# Designing a nanobody against a Fibrobacter acyl-ACP thioesterase

The target is an acyl-ACP thioesterase from an unclassified Fibrobacter, or possibly one domain of it.

Target sequence: MEQGITTKDFEIRFSDCDHHSRLKLSNLFLFMEETAIADAEANGFGLWKMMKAGYTTVITRIKIRILHQPVWGEKISISTWAKDFYKDKVVLKDYSIVDSQGHSIAQATSSWLLVNMKTGKSENPANSPYPIPLFAGKNALPEMMDILSPEIEPRVLRTEQAHYSDLDMNNHVNHCRYVDWVMDSLDADEVKSRRIRSIQMNFISQVPLGGNVAIVRFKNTNHHAYIFGMNEDDMQAAQTAGGLLATGNAQPPRCHFQARIGFAD

Starting nanobody, numbered sequentially rather than by an antibody scheme: QVQLVETGGGLVQAGGSLRLSCATSGFLFSFLVVGWYRQAPGKERELVASILNPLSIYYADSVKGRFTISRDNAKNTISLEMNSLKPDDTAVYYCNINNIEDPRLNNWGQGTQVTVSS

Folding the sequences together gives this model.
Amino acid sequence: MEQGITTKDFEIRFSDCDHHSRLKLSNLFLFMEETAIADAEANGFGLWKMMKAGYTTVITRIKIRILHQPVWGEKISISTWAKDFYKDKVVLKDYSIVDSQGHSIAQATSSWLLVNMKTGKSENPANSPYPIPLFAGKNALPEMMDILSPEIEPRVLRTEQAHYSDLDMNNHVNHCRYVDWVMDSLDADEVKSRRIRSIQMNFISQVPLGGNVAIVRFKNTNHHAYIFGMNEDDMQAAQTAGGLLATGNAQPPRCHFQARIGFAD
Amino acid sequence: QVQLVETGGGLVQAGGSLRLSCATSGFLFSFLVVGWYRQAPGKERELVASILNPLSIYYADSVKGRFTISRDNAKNTISLEMNSLKPDDTAVYYCNINNIEDPRLNNWGQGTQVTVSS
């Protein structure tokens, strides 16, 4: 076991699976979140210790490449580590997900900001009050996570409302719950017949209890689906003003999350 | 692009309470640290409290236990409840928003006067 690399083991339980006996992708994100929390605790930069020093961290983006979606009864191991302090600003944490025989199931990368609560600004991760171990050159997924800007006008699919069960300890919708909303936006053939190769999630703003989110989908390319969560009230105001993207001098609709689903051939 | 307007200041006796409110004209995002700062005459502006989310709240030692910061993203408001006020709390209070992804994007309100008489 490499020093400073945290690994957690998970058995895929009946309750973790969708109606096809596959691990729900939102639960895969939850397992990665739990592993990242365990890593911070094990390495001495856990939430409460950091907050006592006036610091916190926030996840801003995550991208996963999926080779195999686990099924009920499989055992998986998730390892995570910080691979880079990108431009002295962003902590890049990678994830390696393997089966019980060590074969790769998935690879992921995530971006985090270290926040100095005393200044209200992001901090160079090298200046963290508690060192964040860095494993330079150890990449699980070396891909970049850009802001998503599809040029095609979106179609509003539905409105989701944040309910009690959607909230986490931050008293806002858990970011892994957005993955459920994204998966609910795919066509039946996309879920049943096409394999999901990748998911990128960009987290933009919080959704409080009772918040309404317009789920919008941009016209697919052959291999990608773009699904954004937009503030419903802002979307209504934009439509009254003459169209979803016709804002003129008005503020654009608030975005809560952006998702890109990549399909395999 | 975000405008901030503070209200709720005034004159109060030592031991009293005030509630400051900051209305914002723009969005309150998850990645905006919002805070209250104060500046007494002849002194530098100092942090009073800041909040990113309910688990990430910071208070200056001088106000810990007496002041409570909160934010309501649905109403685009930031509040500071001040209890057990002391003459040393006399200052102009400013609300502030920082974008943690781009620290050059920083917005301040005009300030509200709080005066605590002995």
């Amino acid at each position: 076991m490499e020093q400073g690399i945290t690994t957690k083991d998970f058995e895929i339980r009946f309750s973790d699976c969708d109606h096809h006996s596959r691990l729900k992708l939102s639960n895969l994100f939850l397992f990665m979140e739990e592993t990242a929390i365990a890593d911070a605790e094990a390495n001495g930069f856990g939430l409460w210790k950091m907050m006592k020093a006036g610091y916190t961290t926030v996840i801003t983006r995550i991208k996963i490449r999926i080779l195999h979606q686990p099924v009920w009864g499989e055992k998986i191991s998730i390892s995570t580590w910080a691979k880079d302090f990108y431009k002295d600003k962003v902590v890049l944490k990678d994830y390696s997900i393997v089966d019980s025989q060590g074969h790769s199931i998935a690879q992921a990368t995530s971006s985090w900001l270290l926040v100095n609560m005393k200044t209200g600004k992001s901090e160079n991760p090298a200046n963290s009050p508690y060192p964040i171990p860095l494993f330079a050159g150890k990449n699980a997924l070396p891909e970049m996570m850009d802001i998503l800007s599809p040029e095609i006008e979106p179609r509003v699919l539905r409105t989701e409302q944040a309910h009690y069960s959607d909230l986490d300890m931050n008293n806002h919708v858990n970011h892994c719950r957005y993955v459920d909303w994204v998966m609910d936006s795919l066509d039946a053939d996309e879920v049943k017949s096409r394999r999901i190769r990748s998911i990128q999630m960009n987290f933009i703003s919080q959704v409080p209890l009772g918040g309404n989110v317009a789920i919008v989908r941009f016209k697919n390319t052959n291999h990608h689906a773009y699904i954004f969560g937009m503030n419903e009230d802002d979307m209504q105001a934009a439509q009254t003003a003459g169209g979803l993207l016709a804002t003129g001098n008005a503020q654009p609709p608030r975005c809560h999350f952006q998702a890109r689903i990549g399909f395999a051939d | 692009q975000v405008q901030l307007v503070e209200t709720g200041g005034g004159l109060v006796q030592a031991g009293g309470s005030l509630r400051l409110s900051c209305a914002t004209s723009g969005f309150l995002f998850s990645f905006l640290v919002v805070g209250w700062y104060r500046q007494a005459p002849g002194k530098e502006r100092e942090l009073v409290a800041s909040i990113l989310n309910p688990l990430s709240i910071y208070y200056a030692d001088s106000v810990k236990g007496r002041f409570t910061i909160s934010r309501d993203n649905a109403k685009n408001t930031i509040s500071l409840e001040m209890n057990s006020l002391k003459p040393d709390d006399t200052a102009v209070y400013y609300c502030n928003i920082n974008n943690i992804e781009d620290p050059r994007l920083n917005n301040w309100g005009q300030g509200t006067q709080v005066t605590v008489s002995s």

All structures and binding changes here are computed predictions, unconfirmed by experiment.

## Along CDR1 and CDR2

With the starting design as the template, what happens when the binder's Val34 is changed to Ala?

The substitution is predicted to be tolerated, and the mutant ranks about the same. Neither side chain at this CDR1 position keeps steady contact with the target, which probably explains the indifference. The template keeps Val34.

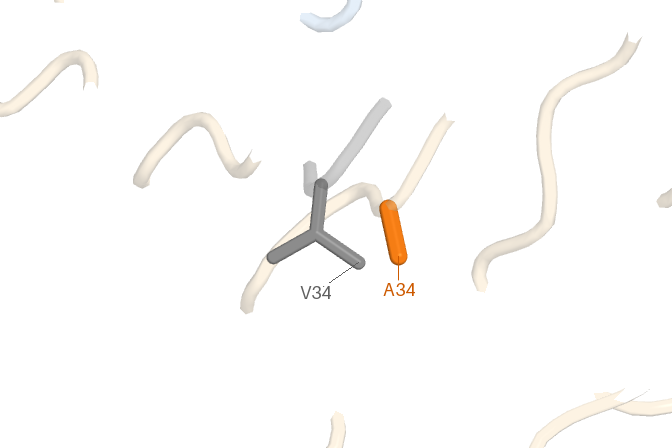
Val34 to Ala, with no target residue near enough to draw; in the close-ups, old side chains are gray, new ones orange and target residues blue. Throughout, dashed lines are the polar contacts of just the one model drawn; the description keeps to bonds found in a majority of the models.

What about its neighbor in the binder, Val33 to Ser?

Predicted affinity falls sharply. Val33 rests against the target's Gly120, whereas the mutant cannot be placed reliably on the target. Glycine leaves its backbone exposed for a branched, nonpolar side chain to cover, and the smaller, polar serine may do that poorly. Val33 stays.

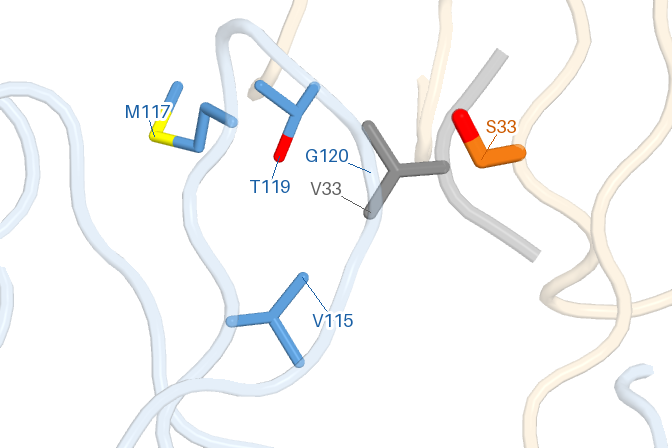
Val33 to Ser, with the target's Val115, Met117, Thr119 and Gly120.

How does Tyr58 to Ser, in the binder's CDR2, fare?

It is predicted to be severely damaging. The tyrosine lies against the target's Gly54, Met117 and Lys118, and with serine the model finds no convincing binding arrangement. An aromatic ring can cover both methionine and the hydrocarbon stem of lysine, and serine is probably too short to replace it. The template is unchanged.

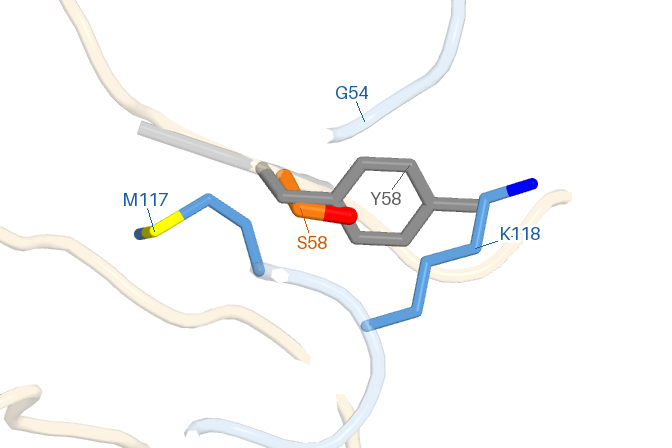
Tyr58 to Ser, with the target's Gly54, Met117 and Lys118.

Suppose the binder takes Phe31 to Asn, Leu55 to Tyr and Tyr58 to Asn together. What follows?

This mutant ranks far worse and is set aside. In the template, Phe31 of CDR1 nestles among the target's Val58, Thr60, Phe203 and Ile204, while Leu55 of CDR2 meets the target's Trp48, Met169 and Asn170. The mutant has no dependable modelled complex. Swapping aromatic rings at 31 and 58 for small amides plausibly removes much nonpolar contact, but no single substitution can be blamed.

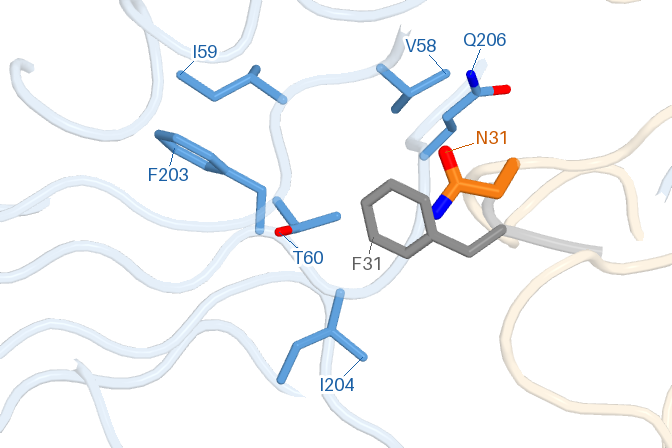
Phe31 to Asn, with the target's Val58, Ile59, Thr60, Phe203, Ile204 and Gln206.

## CDR1 beside the target's Ser205

What does Phe29 to Asn do in the binder?

It is expected to enhance affinity, and the mutant becomes the template. Phe29 touches the target's Ser205 and Arg254, while Asn29 keeps only the Ser205 contact. Elsewhere, the binder's Asn53 reaches the target's Asn170, although that also happens with Val34 to Ala, to no benefit. An amide is a reasonable partner for serine, but the contacts do not clearly explain the gain.

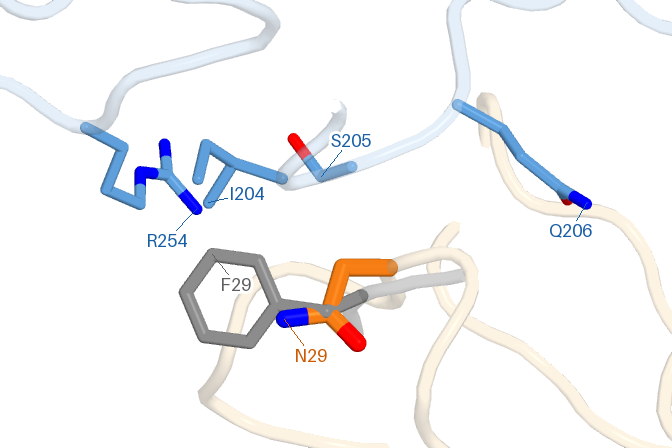
Phe29 to Asn, with the target's Ile204, Ser205, Gln206 and Arg254.

On this template, what is the effect of the binder substitution Ser30 to Gly?

Predicted affinity rises, and Gly30 is carried forward. Ser30 sits against the target's Ser205 and Gln206, whereas glycine only grazes Ile204 and Ser205. Its neighbors gain, however: the binder's Asn29 now meets the target's Arg254, and Phe31 meets the target's Gln206. Glycine takes little room and allows unusual backbone angles, so it may let the loop settle more closely.

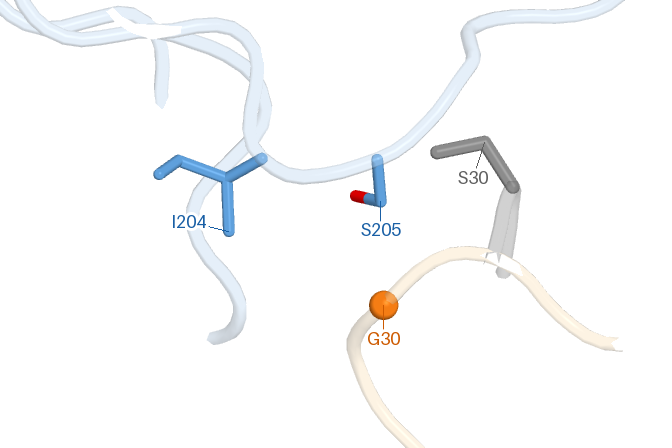
Ser30 to Gly, with the old binder laid onto the new pose and the target's Ile204 and Ser205 drawn.

## CDR3 and CDR2 around the target's strands

How does the binder respond to Ile100 to Thr in CDR3?

The mutant ranks worse, so Ile100 stays. Isoleucine fits against the target's Val58, Leu113 and Val115, a hydrophobic patch on its strands. Threonine preserves the backbone hydrogen bond to the target's Ser122 but reaches only Val115 within the patch. It is branched like isoleucine, yet shorter and more polar, so the loss likely comes from covering less nonpolar surface.

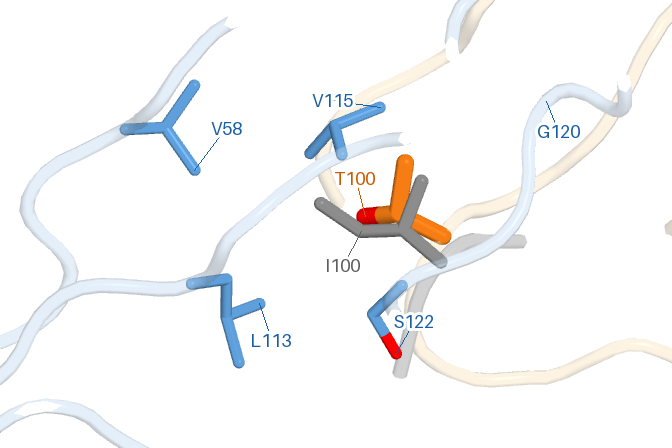
Ile100 to Thr, with the target's Val58, Leu113, Val115, Gly120 and Ser122.

What comes of combining Val34 to Ala, Ser56 to Ala and Pro103 to Asn in the binder?

The combination is predicted to be advantageous, and all three substitutions enter the template. Position 34 still makes no steady contact. In CDR2, Ala56 gives up serine's hydrogen bond to the target's Thr56 but remains against Thr56 and Met117. In CDR3, Pro103 has no steady partner in the outgoing template, whereas Asn103 touches the target's Lys121 and hydrogen-bonds to the backbone and side chain of Ser122.

Other contacts shift too. The binder's Asn98 gains a hydrogen bond to the backbone of the target's Gly120, while its framework Tyr37 loses one to the backbone of the target's Lys118. The new polar contacts at 103 are a plausible source of the gain, but no mutant isolates that substitution.

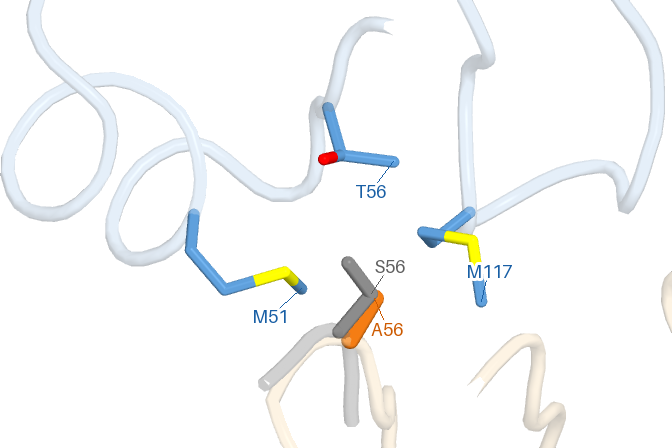
Ser56 to Ala, with the target's Met51, Thr56 and Met117.

Does Leu55 to Met in the binder's CDR2 make a difference?

Predicted affinity holds about level. Both side chains lean on the target's Met169 and Asn170. They are similar in size and both nonpolar, so this loop surface seems to accept either. The template retains leucine.

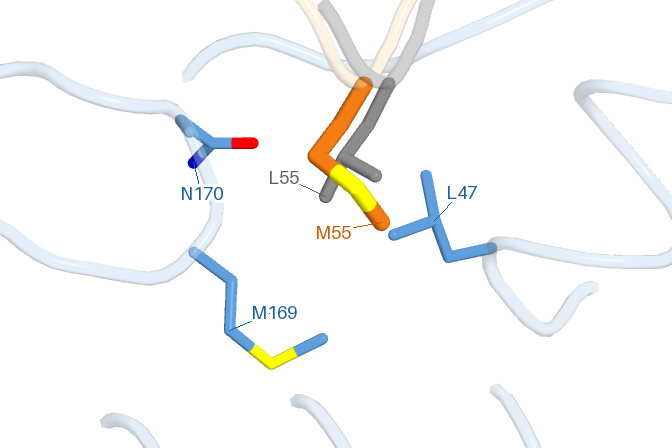
Leu55 to Met, with the target's Leu47, Met169 and Asn170.

What happens with Asn103 to Asp, which gives the binder a negative charge there?

The mutant ranks about the same, and Asn103 remains. Asparagine's hydrogen bonds to the target's Ser122 give way to a salt bridge between aspartate and the target's Lys121. The binder's Asn98 also trades its hydrogen bond to the target's Gly120 for simple contact. Gains and losses may roughly cancel, suggesting that this site accepts more than one kind of polar pairing.

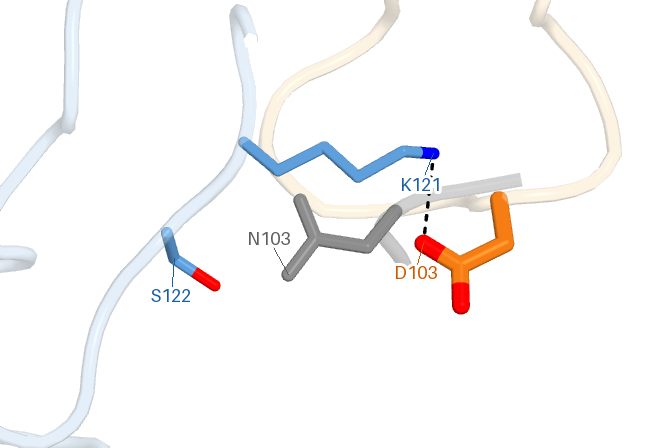
Asn103 to Asp, with the target's Lys121 and Ser122.

## CDR1 and CDR2 at the target's loops

Where does the binder substitution Asn29 to Trp lead?

It is predicted to be tolerated, with no clear advantage, so asparagine is kept. In the current template, Asn29 hydrogen-bonds to the target's Ser205 and touches Arg254. Tryptophan spreads across the target's Ser205, Asn231, Arg254, Cys255 and His256 and hydrogen-bonds to the Cys255 backbone. A wider footprint need not raise predicted affinity. Since this large ring is accepted, the earlier gain on replacing Phe29 is hard to attribute to removing bulk.

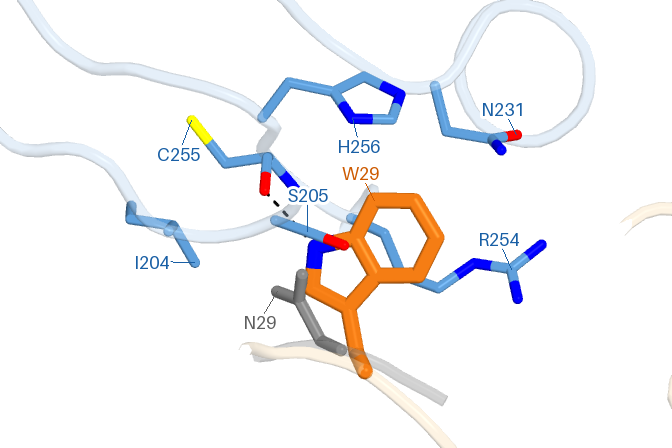
Asn29 to Trp, with the target's Ile204, Ser205, Asn231, Arg254, Cys255 and His256.

And Ile51 to Leu, in the binder's CDR2?

Expected affinity is essentially unchanged. Either isomer only brushes the target's Met117, so reshaping this side chain probably matters little to the interface. The binder's Asn29 picks up a hydrogen bond to the backbone of the target's Cys255, without evident benefit. Ile51 stays.

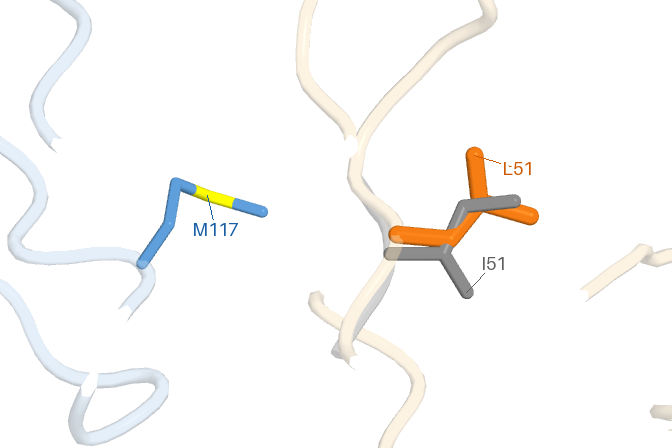
Ile51 to Leu, with the target's Met117.

One position along the binder, how does Leu52 to Arg compare?

It is expected to reduce affinity greatly and is not adopted. Leu52 lies against the target's Met117. Arginine keeps that contact and extends to the target's Val58, but both partners are nonpolar and it forms no salt bridge. The likely cost is drawing a charge away from water without a partner to compensate. The hydrogen bond from the binder's Asn29 to the target's Cys255 appears again and does not rescue the mutant.

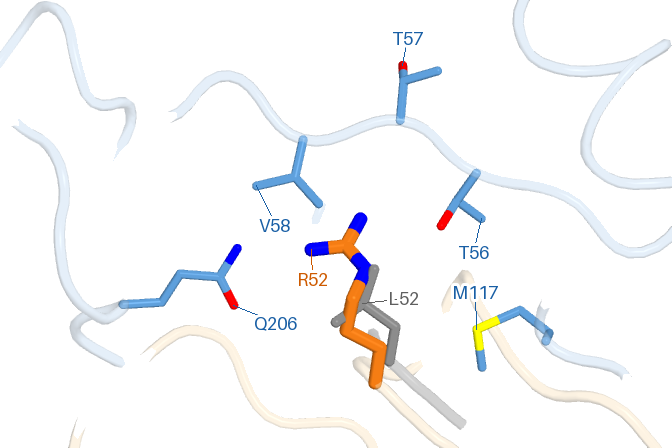
Leu52 to Arg, with the target's Thr56, Thr57, Val58, Met117 and Gln206.

What results from Phe27 to Gln in the binder's CDR1?

The mutant ranks about level with the template, which keeps phenylalanine. Phe27 contacts the target's Asp234, Gln251, Pro252 and Pro253, and its backbone hydrogen-bonds to Gln251. Glutamine merely skims Gln251, while the binder's Leu55 regains contact with the target's Trp48. Losing so much contact at no apparent cost suggests that this patch contributes little.

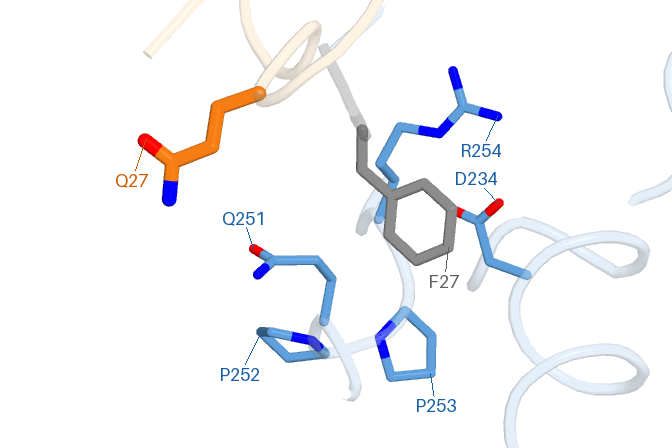
Phe27 to Gln, with the target's Asp234, Gln251, Pro252, Pro253 and Arg254.

## The interface as a whole

The best design carries Phe29 to Asn, Ser30 to Gly, Val34 to Ala, Ser56 to Ala and Pro103 to Asn. It ranks far better than the starting nanobody, and its interface is predicted with confidence.

Its sequence is: QVQLVETGGGLVQAGGSLRLSCATSGFLNGFLVAGWYRQAPGKERELVASILNPLAIYYADSVKGRFTISRDNAKNTISLEMNSLKPDDTAVYYCNINNIEDNRLNNWGQGTQVTVSS

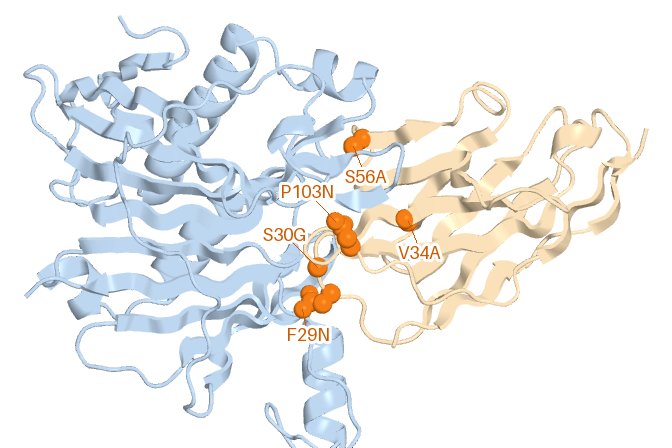
The whole final complex, with the target pale blue, the binder pale orange and the side chains that differ from the start as orange spheres.

The predictions favor nonpolar cover for the target's Met117 to Gly120 loop and the adjoining strands. In the binder, that means valine at 33, leucine at 52, an aromatic ring at 58 and isoleucine at 100, which reaches the target's Val58, Leu113 and Val115. The binder's Phe31 also looks worth keeping, although it is never changed alone.

Around this core, the predictions favor glycine at binder position 30, asparagine or tryptophan at 29, and asparagine or aspartate at 103, facing the target's Lys121 and Ser122. Binder positions 27, 34, 51 and 55 accept the substitutions tried singly, and Ala56 is supported only as part of a combination. What the predictions argue against is a smaller, polar side chain at 33, 58 or 100, or a long, charged one at 52.